# Designing a minibinder against a chemoreceptor zinc-binding domain

## The starting design and how it sits

The target was the chemoreceptor zinc-binding domain-containing protein from a Bryobacteraceae bacterium. The binder was a minibinder of 63 residues: two strands, a loop and a long helix.

Target sequence: MDAKVMAKRSELVSMVRRAISSHIRWRAYAQGLVAGVPVTEDKLPVAHTECRFGKWYFGEGMSAFGHLQIFKDIQGPHETLHAVYAQIHELVSRQRLAEAEAKLAQLTAISRTLIEQLELLEAEVGSR

Starting binder sequence: MSKKKKFQLRIELKNKDGSEVFILSFDFLDGENYSLKELKEMEKGADELGRQLKKARKILKKA

Modelled complex:
């Protein structure tokens, strides 16, 4: 295995781990917002292309791993997670907590899917 | 040297006079140096946070 392939594989593992951690945190913040408690940190929605994982995914990640189906499968759940979070954030800002709670169930399911797919991507590329 | 970061999400429910009704804190890891096992435990913690928040809302509705 040449050094260039090893470096790209290492970068993927690092980015996957960071993405899992970050998106678990976004789920937790959404739970707090929906519960109607004050949230002291400003966790504004961002486009899925503009988070740190998204920038890598559509840049260097796509160049190196975009041919893999398991890599391609990440795009949908990742985009949907960011969209549903933005919907929750908007509903909470308008005091529509019951509707935000319904969306939280959706976010939780998408988050689990995304995390599972990220783990599978790491296993596919990161295994010996 | 790699550094592990621990982030705490803290949820506090208080009466209007400022006295505390319920405090829930959730610790989670961030960064690239955590094992998948550690991250899975963090995910389980986030799920438990959700369950505890539902209990807290019931307390507030009965107040």
């Amino acid at each position: 295995m040449d050094a260039k392939v090893m470096a790209k594989r290492s970068e993927l593992v690092s980015m996957v781990r960071r993405a899992i951690s970050s998106h678990i945190r976004w789920r937790a913040y959404a739970q707090g917002l929906v519960a109607g408690v004050p949230v002291t940190e400003d966790k504004l929605p961002v486009a899925h292309t503009e988070c740190r994982f998204g920038k890598w995914y559509f840049g260097e990640g796509m160049s190196a791993f975009g041919h893999l189906q398991i890599f391609k499968d990440i795009q949908g759940p990742h985009e949907t997670l960011h969209a549903v979070y933005a919907q929750i954030h908007e509903l909470v800002s308008r005091q529509r907590l019951a509707e935000a709670e319904a969306k939280l169930a959706q976010l939780t399911a998408i988050s689990r899917t995304l995390i599972e797919q990220l783990e599978l991507l790491e296993a596919e590329v990161g295994s010996r | 040297m790699s550094k592990k970061k621990k982030f705490q999400l803290r949820i506090e429910l208080k009466n209007k006079d400022g006295s505390e009704v319920f405090i829930l804190s959730f610790d989670f890891l961030d960064g690239e140096n955590y094992s998948l096992k550690e991250l899975k435990e963090m995910e389980k913690g986030a799920d438990e946070l959700g369950r505890q928040l539902k209990k807290a809302r019931k307390i507030l509705k009965k107040a």

Every structure and every binding effect in these notes was computed, not measured in a laboratory.

The binder sat across a mostly helical target surface with two characters. One was greasy, built from target residues such as Ile24, Ala28, Val37 and Ala35. The other was charged, with target Arg17, Arg18, Arg25 and Arg27 supplying positive charge and target Glu101 and Glu119 supplying negative charge. In the starting model, binder strand 1 placed Leu9, Ile11 and Leu13 against the greasy part. The binder loop placed Glu32 beside target Arg18. Along the binder helix, Leu36, Leu39 and Met42 packed against the target, while Lys40, Glu43, Asp47 and Arg57 paired with target residues of opposite charge.

Each mutant was built on the reference, meaning the best design so far, and compared with it. Small contacts shifted between models even where nothing had been mutated, so they deserved cautious reading.

## Strand 1, the loop and the middle of the helix

The first mutant carried Arg10→Glu, on binder strand 1. It scored above the reference, with predicted binding improved, and became the new reference. Neither the old arginine nor the new glutamate held a lasting contact with the target; the one recorded gain was binder Phe26 packing against target Ala28. The contacts therefore did not explain the result directly. A possible reason is charge: a negative residue should suit a surface rich in arginine better than a positive one.

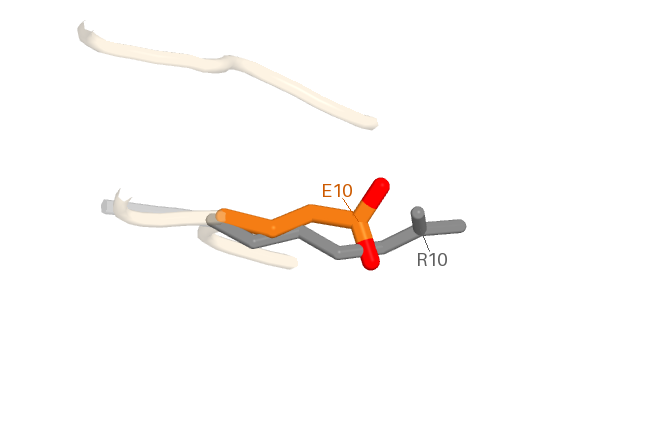
Close-up of Arg10→Glu, with the old side chain in gray and the new one in orange; target residues are drawn in blue in these close-ups, but none is near enough to appear here. Each close-up shows one of several predicted models, with close polar atoms joined by dashes; the text goes by what most predictions agree on, which may be fewer bonds.

The next mutant carried Glu32→Asp, in the binder loop. Predicted binding was essentially unchanged, and the reference stayed as it was. Glu32 had packed against target Arg18 and formed a salt bridge with it. Asp32 kept both contacts and added packing and a hydrogen bond to target Ser14. The likely reason for so little change is that both side chains are negatively charged, so the pairing with Arg18 survived the shortening.

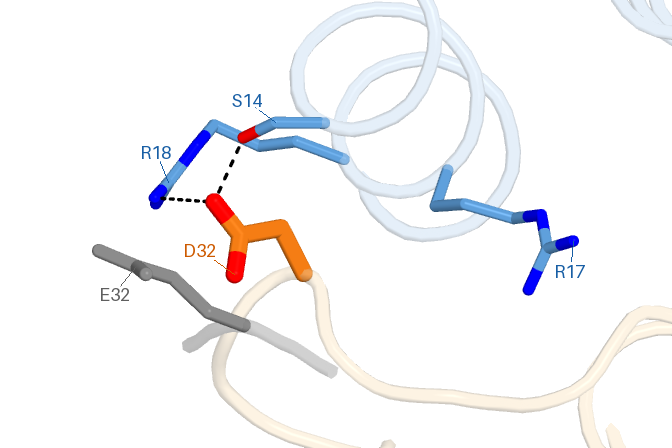
Close-up of Glu32→Asp, with target Ser14, Arg17 and Arg18.

Leu49→Met came next, in the binder helix. This mutant scored level with the reference, which was kept. Leu49 had made only light contact with target Ala28 and Gln31, whereas Met49 packed more firmly against Ala28. Elsewhere, binder Phe28 gained packing on target Ile24, and binder Phe26 lost its packing on Ala28. Leucine and methionine are both greasy and similar in size, which may be why the exchange made little difference.

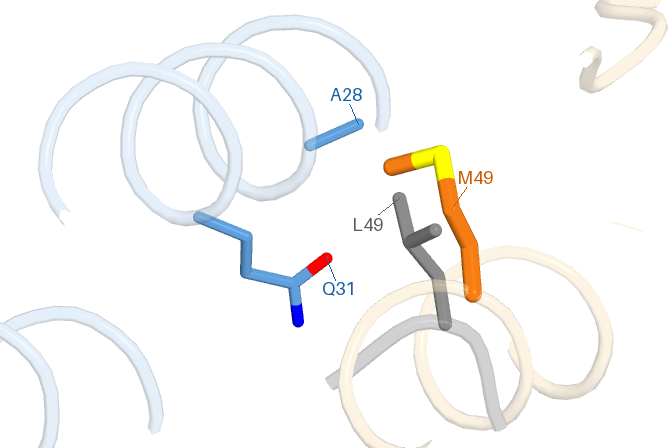
Close-up of Leu49→Met, with target Ala28 and Gln31.

Leu13→Asn returned to binder strand 1. The mutant scored below the reference, its predicted binding reduced, and was set aside. In the reference, Leu13 had packed against target Ala35; Asn13 found no lasting partner. Binder Leu9 also lost its packing on target Tyr29, and binder Met42 its packing on target Ile24. New packing by binder Leu24, Phe26 and Leu36 did not make up the difference. Polar asparagine was probably a poor substitute for a greasy side chain beside an alanine.

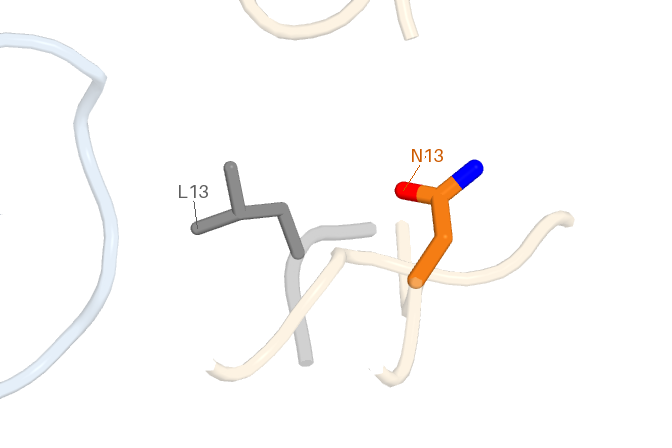
Close-up of Leu13→Asn, with the old binder laid onto the new pose and no target residue near enough to be drawn.

Two mutations were then combined: Phe7→Glu on strand 1 and Gly31→Ala in the loop. Predicted binding improved, and the double mutant became the reference. Phe7 had only grazed target Arg25, and Gly31 had only grazed target Arg18; neither replacement made a lasting contact. Elsewhere, binder Phe28 packed against target Tyr29 and binder Tyr34 gained a hydrogen bond to target Ser21. Against that, Leu29 lost a backbone hydrogen bond to Ser21, and Glu32 lost its packing and salt bridge with Arg18. A negative charge at position 7 may suit the neighborhood of Arg25, but the two mutations were not separated, so neither could be credited.

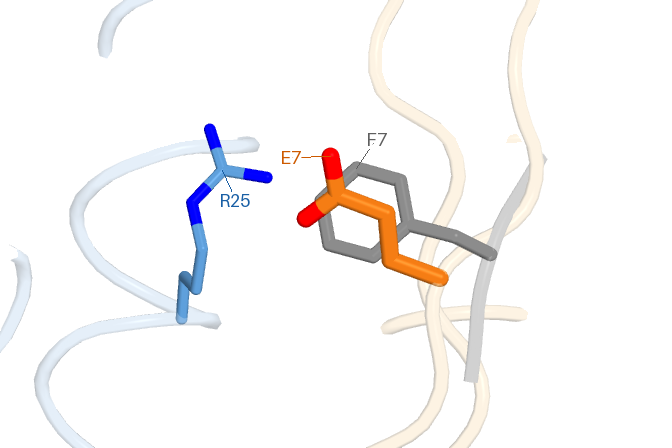
Close-up of Phe7→Glu, with target Arg25.

## The loop–helix junction and the charged helix face

Ser35→Phe changed the residue where the binder loop meets the helix. The mutant scored far below the reference, which stayed in place. Ser35 had touched target Arg17 only lightly. With Phe35, the model could not place the binder reliably, so no new contacts could be read. One inference is size: a bulky aromatic ring may not have fitted where a small serine had sat.

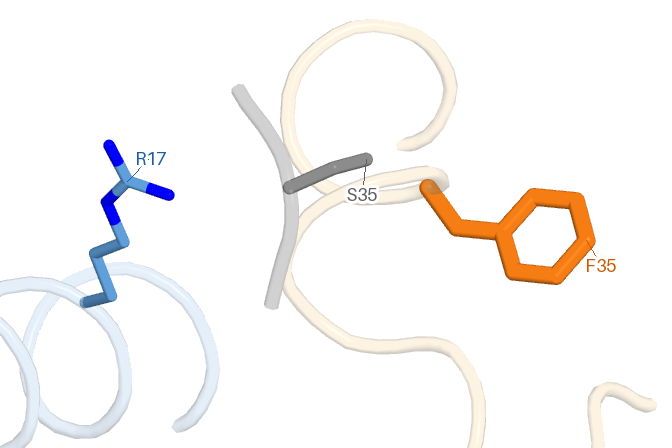
Close-up of Ser35→Phe, with the mutant laid onto the earlier design's pose and target Arg17 drawn.

Leu39→Asn and Asp47→Trp were made together in the binder helix. Predicted binding was greatly reduced, and the reference did not change. Leu39 had packed against target Arg17, Ile20 and Ser21, while Asp47 had formed salt bridges with target Arg27 and Arg112. The pose of the double mutant was too uncertain to show what replaced them. The pair exchanged a greasy residue for a polar one and a negative charge for a neutral ring, and either change could plausibly have hurt. Their shares remained unknown.

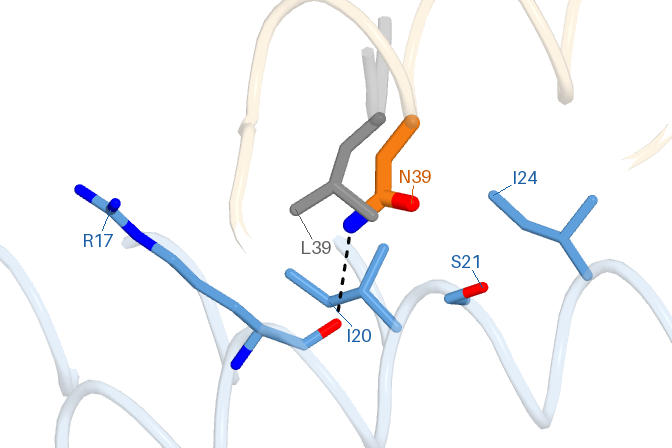
Close-up of Leu39→Asn, with target Arg17, Ile20, Ser21 and Ile24.

Another pair joined Ser35→Trp, at the junction, with Arg57→Val, near the far end of the binder helix. This mutant also fell far below the reference and was not carried forward. Ser35 had made its light contact with Arg17, and Arg57 a salt bridge with target Glu101. Valine has no charge and could not keep that bridge, while tryptophan, like phenylalanine before it, put a large ring at position 35. The model gave no dependable placement, and the two effects could not be told apart.

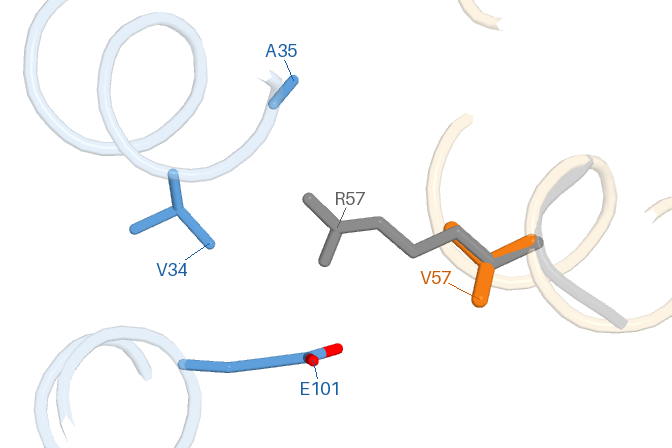
Close-up of Arg57→Val, with the mutant laid onto the earlier design's pose and target Val34, Ala35 and Glu101 drawn.

## Strand 1, the loop and helix position 49

Glu12→Phe lay on binder strand 1. It scored far below the reference, which was retained. Glu12 had held no lasting contact with the target, and the placement of the mutant was not reliable enough to interpret. Contacts therefore could not account for the large drop. The mutation did replace a charged residue with a big greasy one, which may have disturbed the binder itself, but that is only a guess.

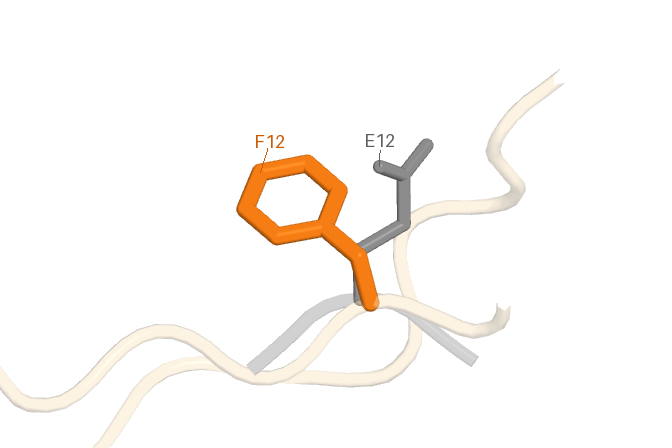
Close-up of Glu12→Phe, with the mutant laid onto the earlier design's pose and no target residue near enough to be drawn.

Tyr34→Gln followed, in the binder loop. Predicted binding was about the same, so the reference stood. Tyr34 had made a backbone hydrogen bond to target Arg17, packed against Arg17, Arg18 and Ser21, and hydrogen-bonded to Ser21. Gln34 kept only the backbone bond to Arg17. Meanwhile, binder Glu32 regained its salt bridge with Arg18. That regained charge pairing may have offset the lost tyrosine contacts.

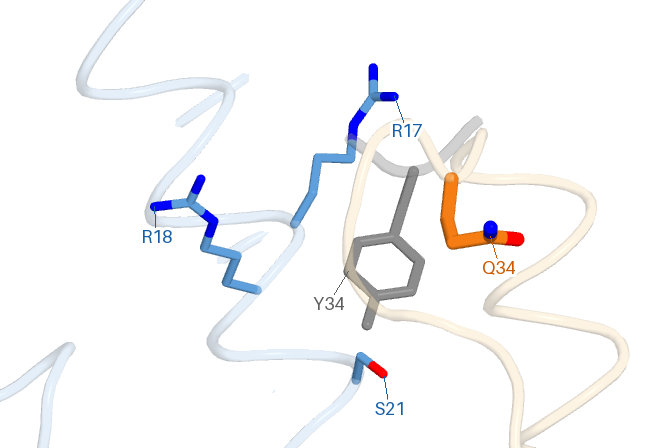
Close-up of Tyr34→Gln, with target Arg17, Arg18 and Ser21.

At helix position 49, the mutation was Leu49→Phe. This mutant scored above the reference and replaced it. Leu49 had packed against target Gln31; Phe49 packed against both Gln31 and Ala28. Binder Phe26 gained packing on target Arg25, Asp30 a salt bridge with Arg25, and Glu32 one with Arg18. Leu13 lost its packing on Ala35, and Phe28 its packing on Tyr29. Phenylalanine's larger greasy surface probably helped. Methionine had also reached Ala28 in an earlier background without a gain, so that contact alone was not a sufficient explanation.

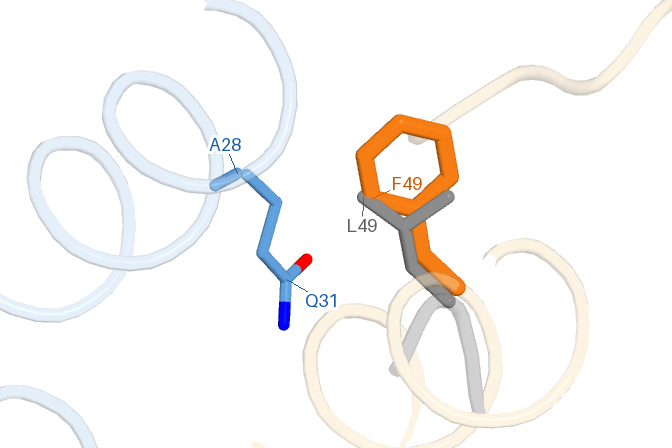
Close-up of Leu49→Phe, with target Ala28 and Gln31.

A triple mutant combined Tyr34→Thr in the loop with Met42→Glu and Glu43→Tyr in the helix. It scored far below the reference and was dropped. Thr34 kept the backbone hydrogen bond to Arg17 but lost tyrosine's other contacts. Met42 had packed against target Ser21 and Ile24; Glu42 kept only Ile24. Glu43 had packed against Ile24 and formed a salt bridge with Arg27, though it also sat near the like charge of target Glu119. Tyr43 packed against Ile24, Arg27, Arg112 and Ile115, and hydrogen-bonded to Arg27 and to the backbone of Thr108 and Arg112. Around them, Glu7 gained a salt bridge with Arg25 while Asp30 lost one. More contacts at position 43 thus came with a much worse prediction. Placing a charge at greasy position 42 may have contributed, but no single mutation could be blamed.

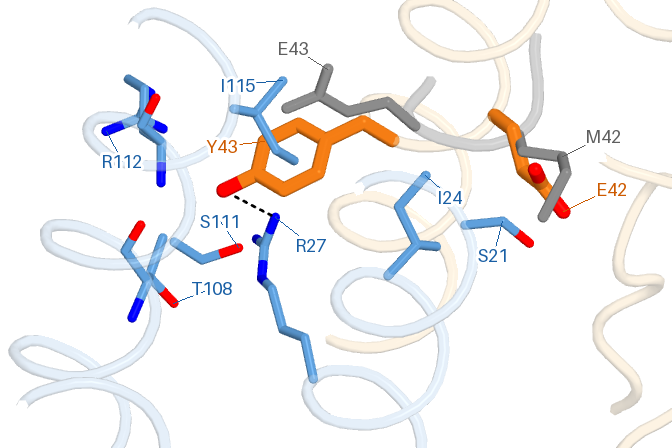
Close-up of Met42→Glu and Glu43→Tyr, with target residues including Ser21, Ile24, Arg27, Thr108, Arg112 and Ile115.

Ser35→Gly and Leu36→Asn were tested together at the start of the binder helix. Predicted binding was far lower, leaving the reference untouched. Gly35 made no lasting contact. Leu36 had packed against Arg17, whereas Asn36 only grazed Arg17 and target Glu122. Binder Asp30 also lost its salt bridge with Arg25, although Glu7 gained one there. Losing a greasy side chain at position 36 was a plausible cause, but the glycine could not be ruled out.

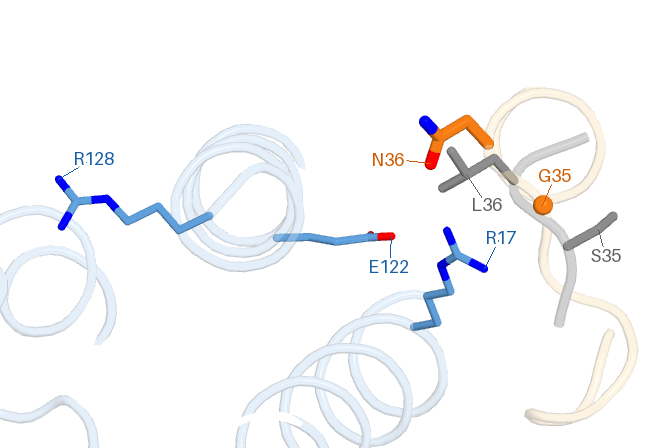
Close-up of Ser35→Gly and Leu36→Asn, with target Arg17, Glu122 and Arg128.

## Strand position 9 and the length of the helix

Leu9→Tyr changed a strand 1 residue that already faced the target. Predicted binding improved, and Tyr9 entered the reference. Leu9 had packed against target Ala28 and Tyr29; Tyr9 held both and also reached target Lys43. In addition, binder Glu43 gained packing on Arg27 and no longer sat close to Glu119. The larger aromatic side chain probably covered more of this surface than leucine had.

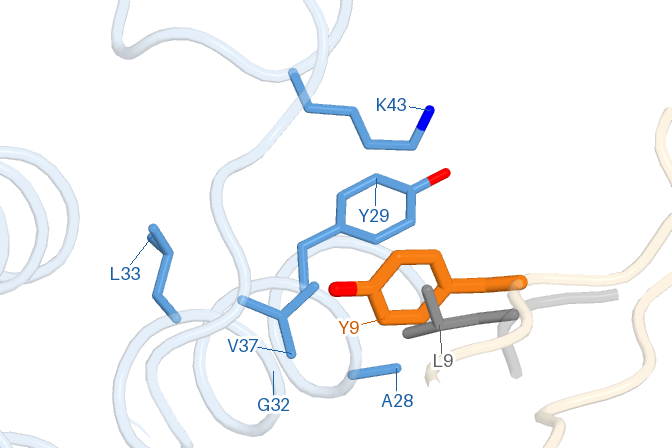
Close-up of Leu9→Tyr, with target residues including Ala28, Tyr29, Val37 and Lys43.

Three helix mutations were then made at once: Lys40→Arg, Glu43→Asp and Leu53→Ile. The triple mutant scored above the reference and took its place. Lys40 had formed a salt bridge with Glu119, which Arg40 only grazed. Glu43 had packed against Ile24 and Arg27 and paired with Arg27 by charge; Asp43 kept the salt bridge and the Ile24 packing, and added a backbone hydrogen bond to Arg27. Ile53 packed against Gln31 as Leu53 had. All three mutations preserved the character of the side chain, which may be why the interface held, but the source of the gain could not be isolated.

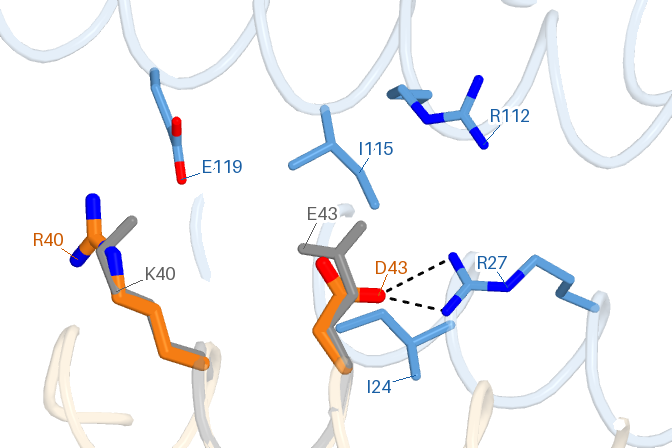
Close-up of Lys40→Arg and Glu43→Asp, with target Ile24, Arg27, Arg112, Ile115 and Glu119.

Met42→His was the next mutation in the helix. The mutant scored below the reference and was not kept. Met42 had packed against Ser21 and Ile24; His42 retained only Ile24. Glu7 gained a salt bridge with Arg25, but Phe26 lost its packing there, and binder Asn33 lost a hydrogen bond to Ser14. Histidine is more polar than methionine, and so was probably less at home against isoleucine.

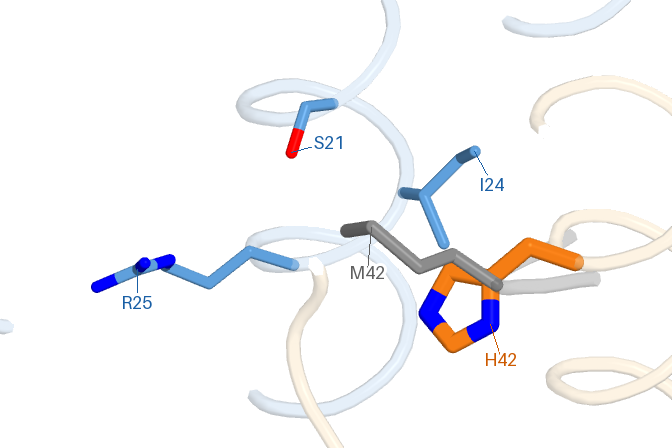
Close-up of Met42→His, with target Ser21, Ile24 and Arg25.

Lys14→Ser and Phe22→Ile paired one position from each binder strand. Predicted binding did not shift noticeably, and the reference remained. None of the four side chains, old or new, held a lasting contact with the target. A small effect was consistent with positions away from the interface.

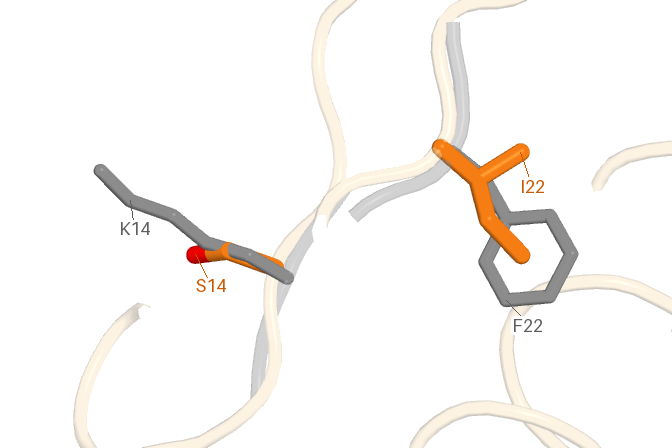
Close-up of Lys14→Ser and Phe22→Ile, with no target residue near enough to be drawn.

Ala46→Val added a little bulk to the helix. It scored about level with the reference, which was not replaced. Ala46 had lightly touched Ile24, Arg27 and Gln31, while Val46 packed against Ile24, Arg27 and Ala28. Asp30 gained a salt bridge with Arg25, but Asp43 lost its packing on Ile24 and its backbone hydrogen bond to Arg27. The extra greasy contact was perhaps balanced by those losses.

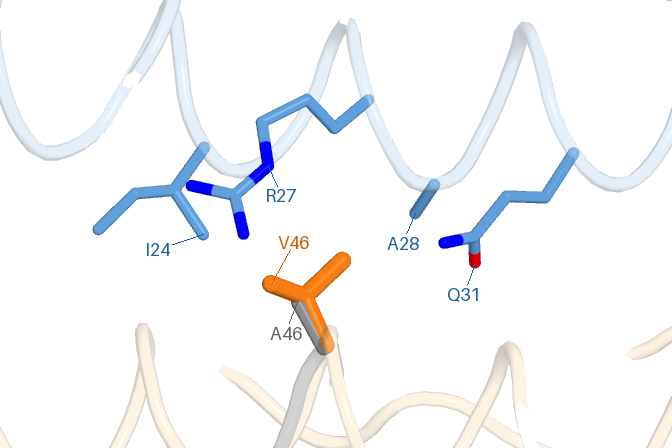
Close-up of Ala46→Val, with target Ile24, Arg27, Ala28 and Gln31.

## The final complex

The best design overall was the triple mutant with Arg40, Asp43 and Ile53, which also carried Glu7, Tyr9, Glu10, Ala31 and Phe49 from earlier rounds. It scored far above the starting design, and its predicted interface was modelled with confidence.

Final binder sequence: MSKKKKEQYEIELKNKDGSEVFILSFDFLDAENYSLKELREMDKGADEFGRQIKKARKILKKA

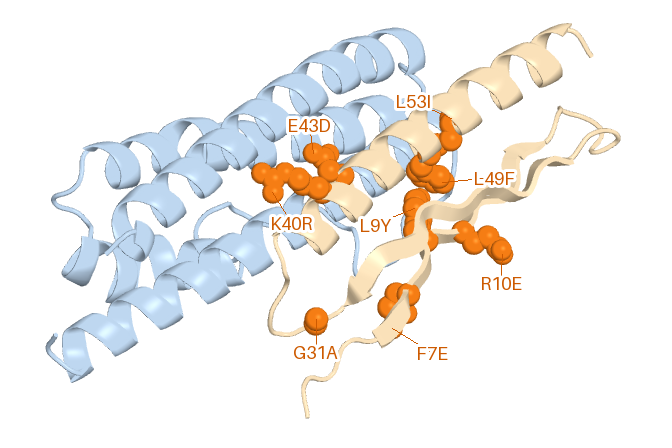
The whole final complex, with the target in pale blue, the binder in pale orange, and the side chains that differ from the start shown as orange spheres.

## What this target wants from a binder

The predictions favored a greasy helix face set between charged pairs. Position 42 wanted methionine: histidine alone lowered the prediction, and glutamate appeared in a failed combination. Leucine at 36 and 39 looked equally valuable, although asparagine was tried there only alongside other mutations. Position 49 favored phenylalanine over leucine, while methionine merely matched leucine. On strand 1, position 9 favored tyrosine, and position 13 favored leucine over asparagine.

Charge mattered too. Acidic residues suited positions 43 and 47, facing target Arg27, and position 32, near target Arg18, where glutamate and aspartate did equally well. Arg57 matched target Glu101. The evidence at 43, 47 and 57 came only from combined mutations, so it remained suggestive. Glutamate was favored at position 10, and possibly at position 7, despite few direct contacts.

The predictions advised against a large aromatic residue at position 35 or phenylalanine at position 12, and against polar side chains on the greasy helix face. Position 34 tolerated glutamine, and position 46 accepted alanine or valine. Finally, counting contacts was not enough: Tyr43 made many, yet its combination scored far below the reference.